# Editing a nanobody against bleomycin resistance protein

Target, bleomycin resistance protein: MRFNALIPELSVTDIEKSKWFYIELLGFKLEYERVGDKFVFVSLEEETQMMLEEINGHWNTGELKHPFGRGINFQIDIEDIQPVINRLRKQNIPLFREPTVSEYTSNDTTFIQKEFLVQDPDGYLLRFSQEIAS

Starting nanobody, numbered sequentially along its chain: EVKLVESGGGLVQPGGSLRLSCAASGSTFKHLIIGWYRQTPGKQRDLVADINIFGITNYGDSVKGRFTISRDNTKNTVYLQMNSLKPEDTAVYYCYGRNLEDDEYWGQGTQVTVSS

The predicted pose of the binder on its target:
Amino acid sequence: MRFNALIPELSVTDIEKSKWFYIELLGFKLEYERVGDKFVFVSLEEETQMMLEEINGHWNTGELKHPFGRGINFQIDIEDIQPVINRLRKQNIPLFREPTVSEYTSNDTTFIQKEFLVQDPDGYLLRFSQEIAS
Amino acid sequence: EVKLVESGGGLVQPGGSLRLSCAASGSTFKHLIIGWYRQTPGKQRDLVADINIFGITNYGDSVKGRFTISRDNTKNTVYLQMNSLKPEDTAVYYCYGRNLEDDEYWGQGTQVTVSS
């Protein structure tokens, strides 16, 4: 596996709940795990890479209070957002923002994007984005 | 593969309270959305309340503000606190569980009767 140049590592309150959320609901793949460290490395569509580690004090740049990751969102481009939305709804997980369609123009090209936002169990804000072909 | 057992039903006067319990066994309790449906004779089962592993709750409109669902994952148990009971709350209450594959699990039911 080739590692991305940038890989976020998120401190989480319960690694087993976060594993389930990212793998079963969001569709991430477990690439490897260090069970004794309560640490997982996950990927999505062979592009996005993230690390999750249960709080152990090493990364506490200040007091960690819900919601975690204040002021940050992670934009994650995927092929189809609907299956993710469906799984989240089946678990009654509210979306931070319902699906919306946006148009952007860059260098004479129009891009159509559909996205929704959801918080993970600790409040980290995820922005799932699908480019719609024109 | 999942067995759900209800307890705590009974007879209570209007305005009274009851607490239902649902114990899960032989299952991966932590992977279920779990809660309660109720049924009167000749009618379909109606959602009362459910709760997921993350503690997010959902309530039927007729019970909002009066009923509270809670979950203890260490005891594999879900509780329904029913306050301000009304005669129309009389029903058989079924514990209900559902996984991501939409497999459904039902308990045997417990009778709640609200009557003077």

All structures and effects described here are computational predictions of the binding interface, not measurements.

## The CDR2 loop

Once the variant with binder edits p.Asn52Ser and p.Asn58Lys is considered, binding is expected to drop sharply relative to the parent, the best design so far. Binder Asn52 hydrogen-bonds to the backbone of target Gln91, while binder Asn58 only grazes target Asn92. Serine may be too short to keep that bond, but the variant has no reliable pose to show it.

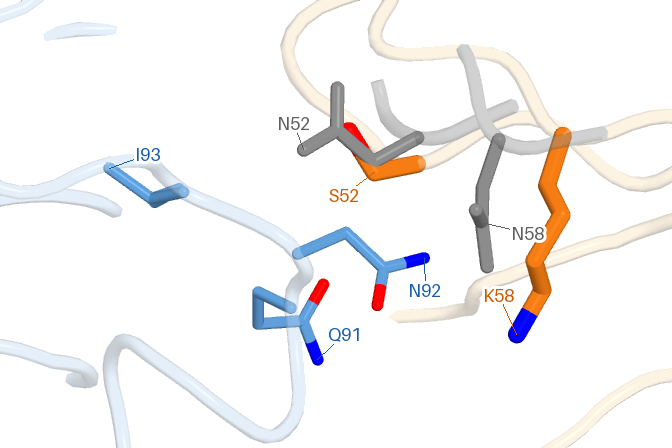
Edits p.Asn52Ser and p.Asn58Lys near target Gln91, Asn92 and Ile93, with old side chains gray, new ones orange and target residues blue. These views use one predicted model apiece and draw its polar contacts as dashes; the text follows the consensus of the predictions, so the two can differ.

With p.Ile53Val and p.Phe54Ile in place, predicted binding stays about level, and the parent is kept. Binder Val53 retains the contact with target Trp20. Binder Phe54 lies against target Lys17, Trp20, Phe21, Leu25, Ile93 and Pro121, a largely hydrophobic patch, and isoleucine reaches all but Phe21 and Leu25. Elsewhere, binder His31 gains target Glu24 and binder Leu100 loses target Trp20. A smaller, branched hydrophobe seems tolerable at 54.

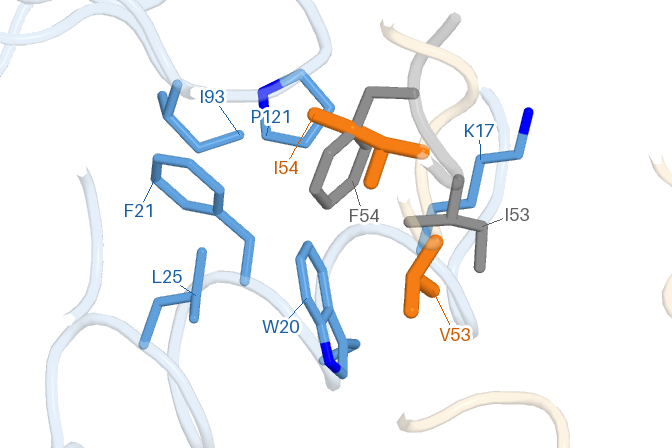
Edits p.Ile53Val and p.Phe54Ile beside target Lys17, Trp20, Phe21, Leu25, Ile93 and Pro121.

Consider p.Asn52Ser with p.Phe54Trp. Predicted affinity is greatly lowered, and the complex cannot be modelled with confidence. Serine again puts the bond to target Gln91 at risk, and tryptophan may be too bulky for the patch that phenylalanine covers.

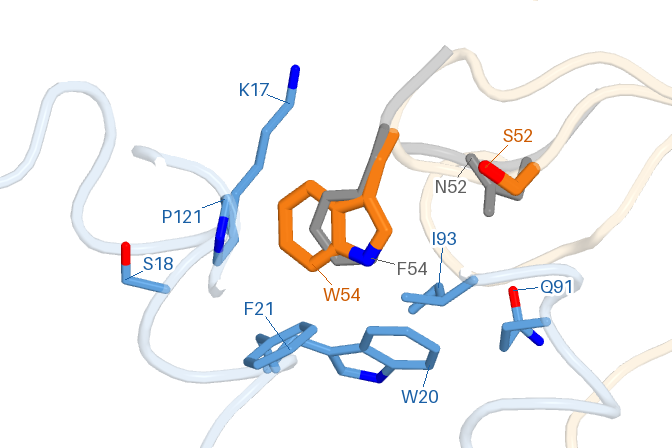
Edits p.Asn52Ser and p.Phe54Trp laid onto the parent's pose, near target Trp20, Phe21 and Gln91.

Relative to the parent, p.Phe54Tyr with p.Asp102Asn greatly weakens the modelled association, leaving the pose uncertain. Tyrosine brings a hydroxyl to a mostly nonpolar surface, and asparagine lacks the charge behind binder Asp102's salt bridge with target Lys90. Either could be costly.

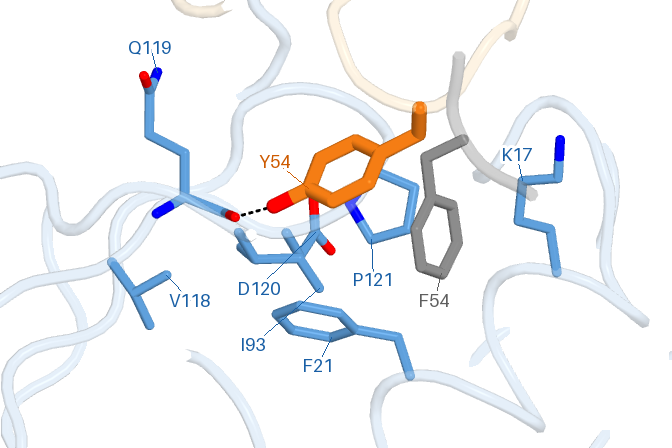
Edit p.Phe54Tyr near target Lys17, Phe21, Ile93 and Pro121.

The variant carrying p.Phe54His and p.Ile56Leu is predicted to be by far the weaker binder, with no dependable pose. Histidine is aromatic but more polar than phenylalanine, so it may suit the patch poorly. Leucine also reshapes the side chain that rests on target Ile93.

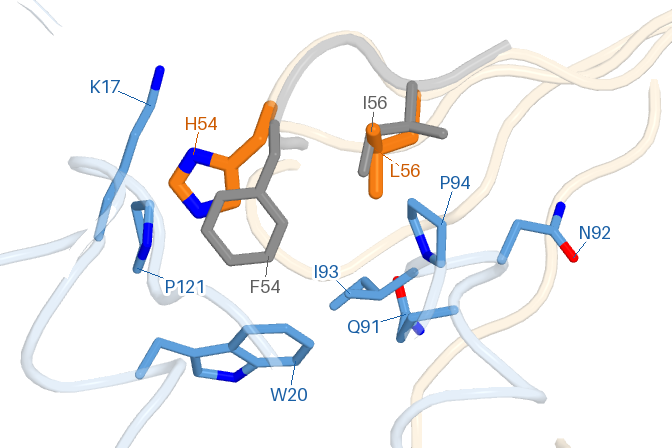
Edits p.Phe54His and p.Ile56Leu laid onto the parent's pose, near target Trp20, Ile93 and Pro121.

When p.Phe54Trp is paired with p.Ile56Arg, binding is expected to decrease steeply. No convincing pose emerges. Besides enlarging the ring at 54, this variant replaces the hydrophobic partner of target Ile93 with a charged residue, plausibly a poor match.

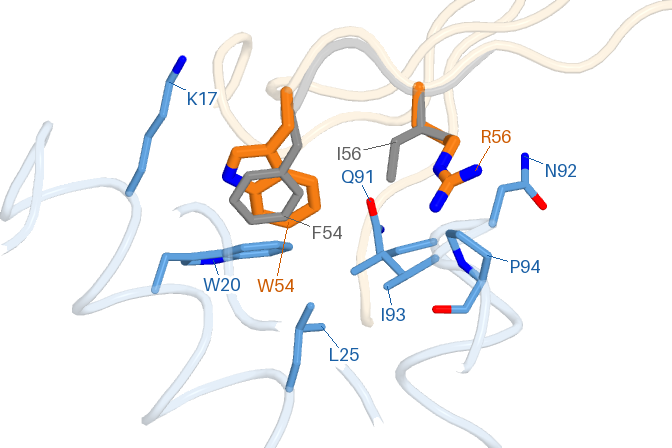
Edits p.Phe54Trp and p.Ile56Arg laid onto the parent's pose, near target Trp20, Leu25 and Ile93.

## CDR3 and CDR2 contacts

With p.Arg98Leu and p.Leu100Tyr in place, predicted binding falls a long way, and the docking becomes uncertain. Binder Arg98 hydrogen-bonds to the backbone of target Lys90, which a leucine side chain cannot do. Binder Leu100 nestles among target Trp20, Glu24, Leu25 and Gln91, where tyrosine may not fit.

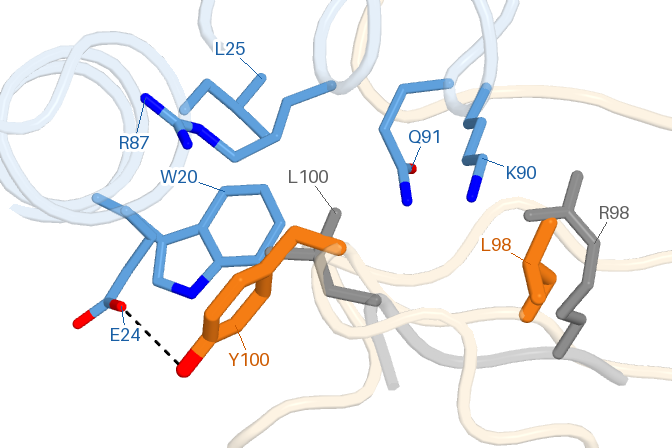
Edits p.Arg98Leu and p.Leu100Tyr near target Trp20, Glu24, Leu25, Lys90 and Gln91.

Consider p.Phe54Met with p.Ile56Ser. Computed affinity is much lower, with no trustworthy pose. Methionine is hydrophobic but flexible, and serine offers target Ile93 little nonpolar surface, so both edits may loosen the packing.

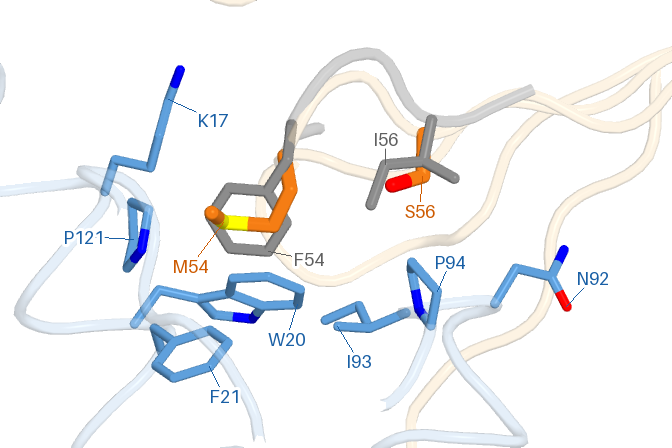
Edits p.Phe54Met and p.Ile56Ser near target Trp20, Phe21, Ile93 and Pro121.

## The face toward target Lys90, Gln91 and Asn92

Together, p.Ile33Val and p.Asn58Thr strengthen the predicted association, and this variant becomes the parent. In CDR1, binder Ile33 only brushes target Lys90, Gln91 and Asn92, whereas Val33 settles against Gln91. Binder Thr58 remains marginal to target Asn92, but binder Arg98 gains a hydrogen bond to that residue. The smaller valine may allow a closer fit, though neither edit is tested alone.

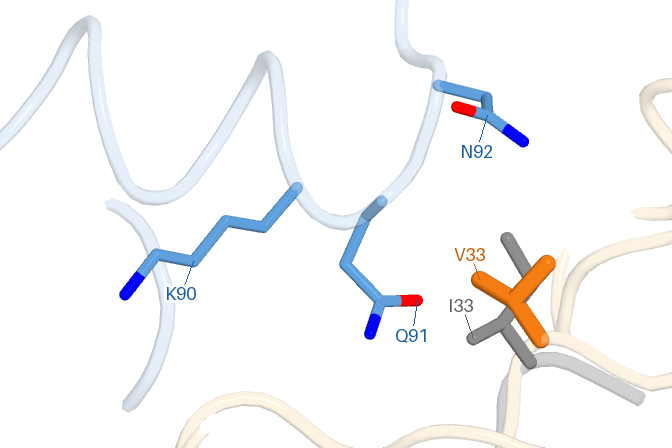
Edit p.Ile33Val beside target Lys90, Gln91 and Asn92.

Built from this new parent, the p.Asn52Ile and p.Leu100Val variant is predicted to bind far more weakly and lacks a reliable pose. Isoleucine cannot make the side-chain hydrogen bond to target Gln91. Binder Leu100 in this parent contacts target Trp20, Leu25 and Gln91 and bonds through its backbone to target Lys90. Valine may be too short to maintain that packing.

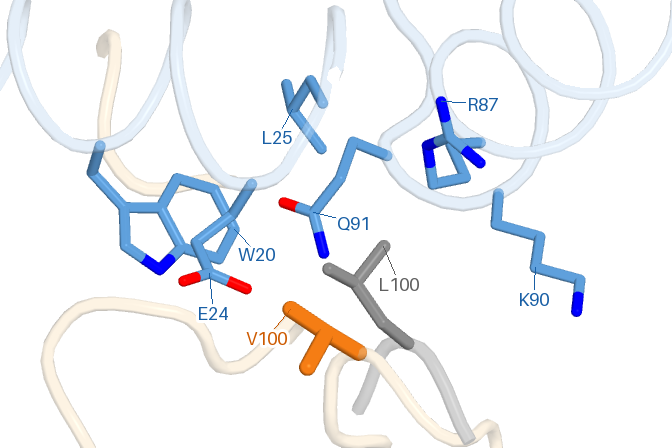
Edit p.Leu100Val laid onto the parent's pose, near target Trp20, Leu25, Lys90 and Gln91.

Once p.Phe54Tyr and p.Asp102Glu are introduced, binding is expected to decrease greatly, and the pose is unresolved. Glutamate keeps the charge that pairs with target Lys90. Suspicion therefore falls on tyrosine, shared with the earlier p.Asp102Asn variant, although glutamate's extra length could also matter.

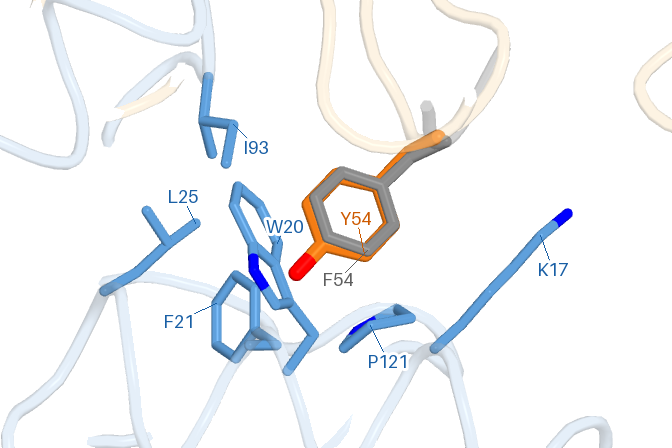
Edit p.Phe54Tyr laid onto the parent's pose, near target Trp20, Phe21, Leu25 and Ile93.

With p.Asp50Ala and p.Asp102Gly in place, modelled binding falls. Binder residue 50 is only loosely in touch with target Asn92 before and after, but Gly102 gives up the salt bridge to target Lys90. Binder Ile56 also loses target Ile93, while binder Leu100 gains target Arg87. The missing charge pair is a likely contributor.

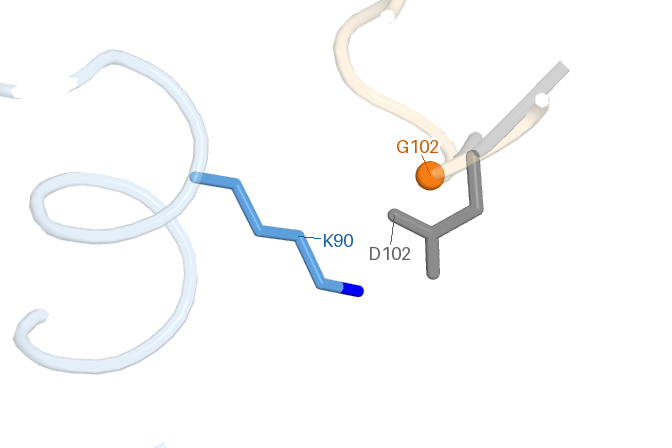
Edit p.Asp102Gly beside target Lys90.

## The surface around target Trp20

Consider p.His31Trp with p.Asn52Ile. Predicted affinity is sharply lowered, and no credible pose is found. Binder His31 rests against target Trp20, where a larger ring may crowd the contact. Isoleucine at 52 again removes the side chain that bonds to target Gln91.

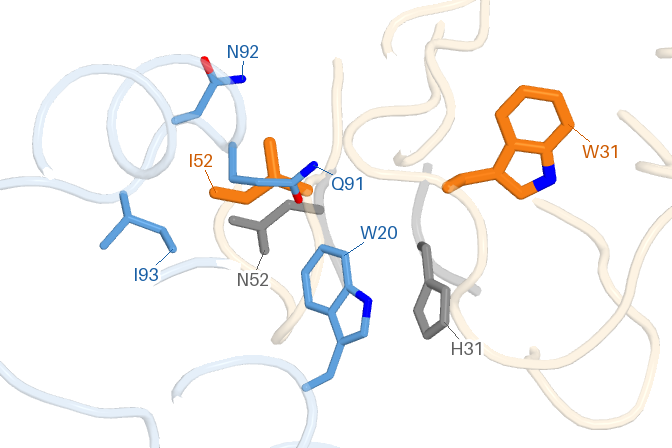
Edits p.His31Trp and p.Asn52Ile laid onto the parent's pose, near target Trp20 and Gln91.

Relative to the parent, p.Phe54Trp with p.Leu100Ala greatly weakens the predicted association. Binder Trp54 keeps target Lys17, Phe21, Ile93 and Pro121 and adds Asp120, but loses Trp20 and Leu25. Binder Ala100 loses those same residues and the backbone bond to target Lys90, retaining only Gln91. Binder Ile56 slides from target Ile93 to Pro94, and binder Glu101 nears the like-charged target Glu24. A new bond from binder Asn52 to the backbone of target Asn92 apparently cannot compensate for the lost hydrophobic packing.

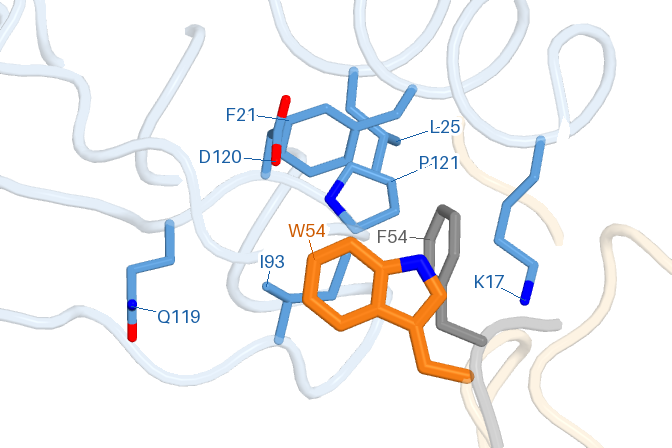
Edit p.Phe54Trp near target Lys17, Phe21, Ile93, Asp120 and Pro121.

The variant with p.Thr28Ile and p.Ile53Tyr is predicted to be the stronger binder, and it becomes the parent. Binder residue 28 makes no lasting target contact in either form, and binder Tyr53 lies against target Lys17 and Trp20, as isoleucine does in the outgoing parent. A broad ring may cover them better, but the contacts alone do not explain the gain.

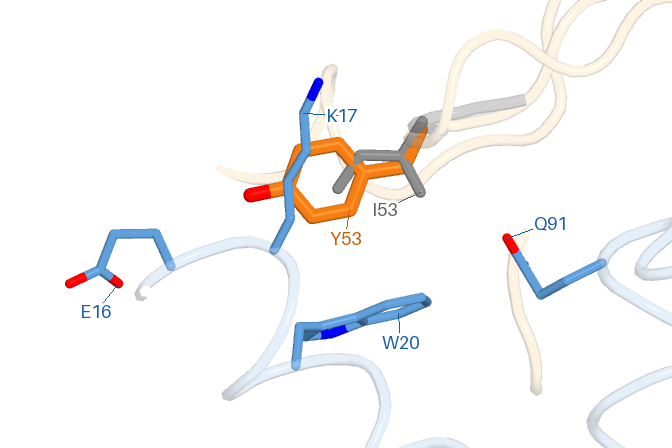
Edit p.Ile53Tyr near target Glu16, Lys17, Trp20 and Gln91.

Once p.Val33Thr and p.Tyr53Pro are added, binding is expected to decrease greatly. The more polar binder Thr33 only skims target Gln91, and binder Pro53 keeps target Trp20 but loses Lys17. Binder Phe54 loses target Lys17 and Leu25, and binder His31 loses a hydrogen bond to target Trp20. Proline may distort the loop, and new binder contacts with target Glu16, Glu24 and Asp120 suggest a shifted fit.

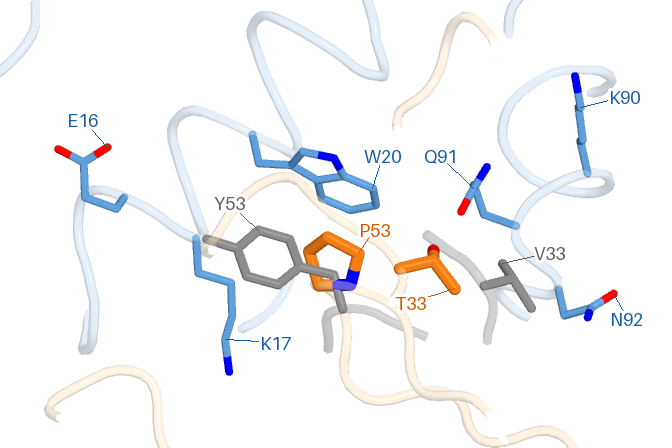
Edits p.Val33Thr and p.Tyr53Pro near target Lys17, Trp20 and Gln91.

With p.Thr58Asp and p.Leu100Glu in place, predicted binding falls steeply, and the pose is in doubt. Binder Thr58 is peripheral, but binder Leu100 packs against target Trp20, Leu25, Arg87 and Gln91. Glutamate would place a charge against partly hydrophobic surface near target Glu24, a plausible penalty.

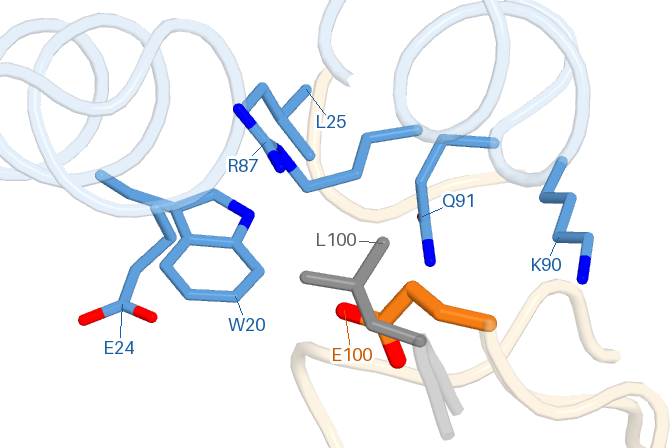
Edit p.Leu100Glu near target Trp20, Glu24, Leu25 and Arg87.

## What the target wants from a binder

The best design carries p.Thr28Ile, p.Ile33Val, p.Ile53Tyr and p.Asn58Thr. It is predicted to bind far better than the starting nanobody, with a confidently modelled interface.

Final sequence: EVKLVESGGGLVQPGGSLRLSCAASGSIFKHLVIGWYRQTPGKQRDLVADINYFGITTYGDSVKGRFTISRDNTKNTVYLQMNSLKPEDTAVYYCYGRNLEDDEYWGQGTQVTVSS

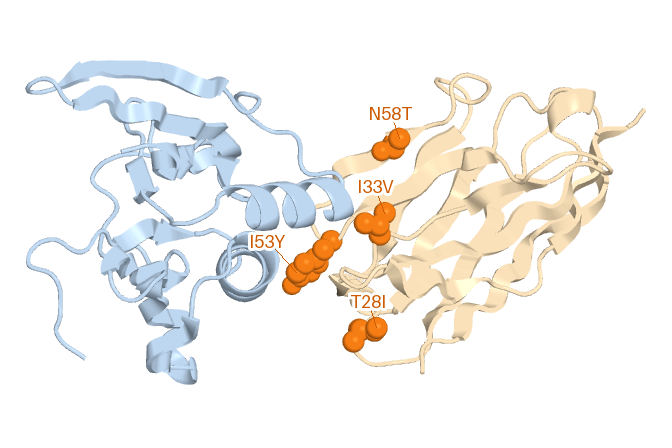
The final complex, with the target pale blue, the binder pale orange and side chains that differ from the start as orange spheres.

The predictions favor hydrophobic cover around target Trp20, Leu25 and Ile93. Binder Phe54 and Leu100 supply much of it, flanked by Ile56, Tyr53 and His31, which also hydrogen-bonds to target Trp20. Along the target's Lys90 to Asn92 stretch, they favor a compact valine at binder position 33 and polar partners: binder Asn52 for the Gln91 backbone, Arg98 for the Lys90 backbone and Asn92, Asp50 for Asn92, and Asp102 for the Lys90 salt bridge.

They disfavor variants with larger or more polar rings at binder position 54, smaller, bulkier or charged residues at 100, polar residues at 56, proline at 53, or replacements for Asn52 and Asp102. Because every variant pairs two edits, each of these preferences remains an inference.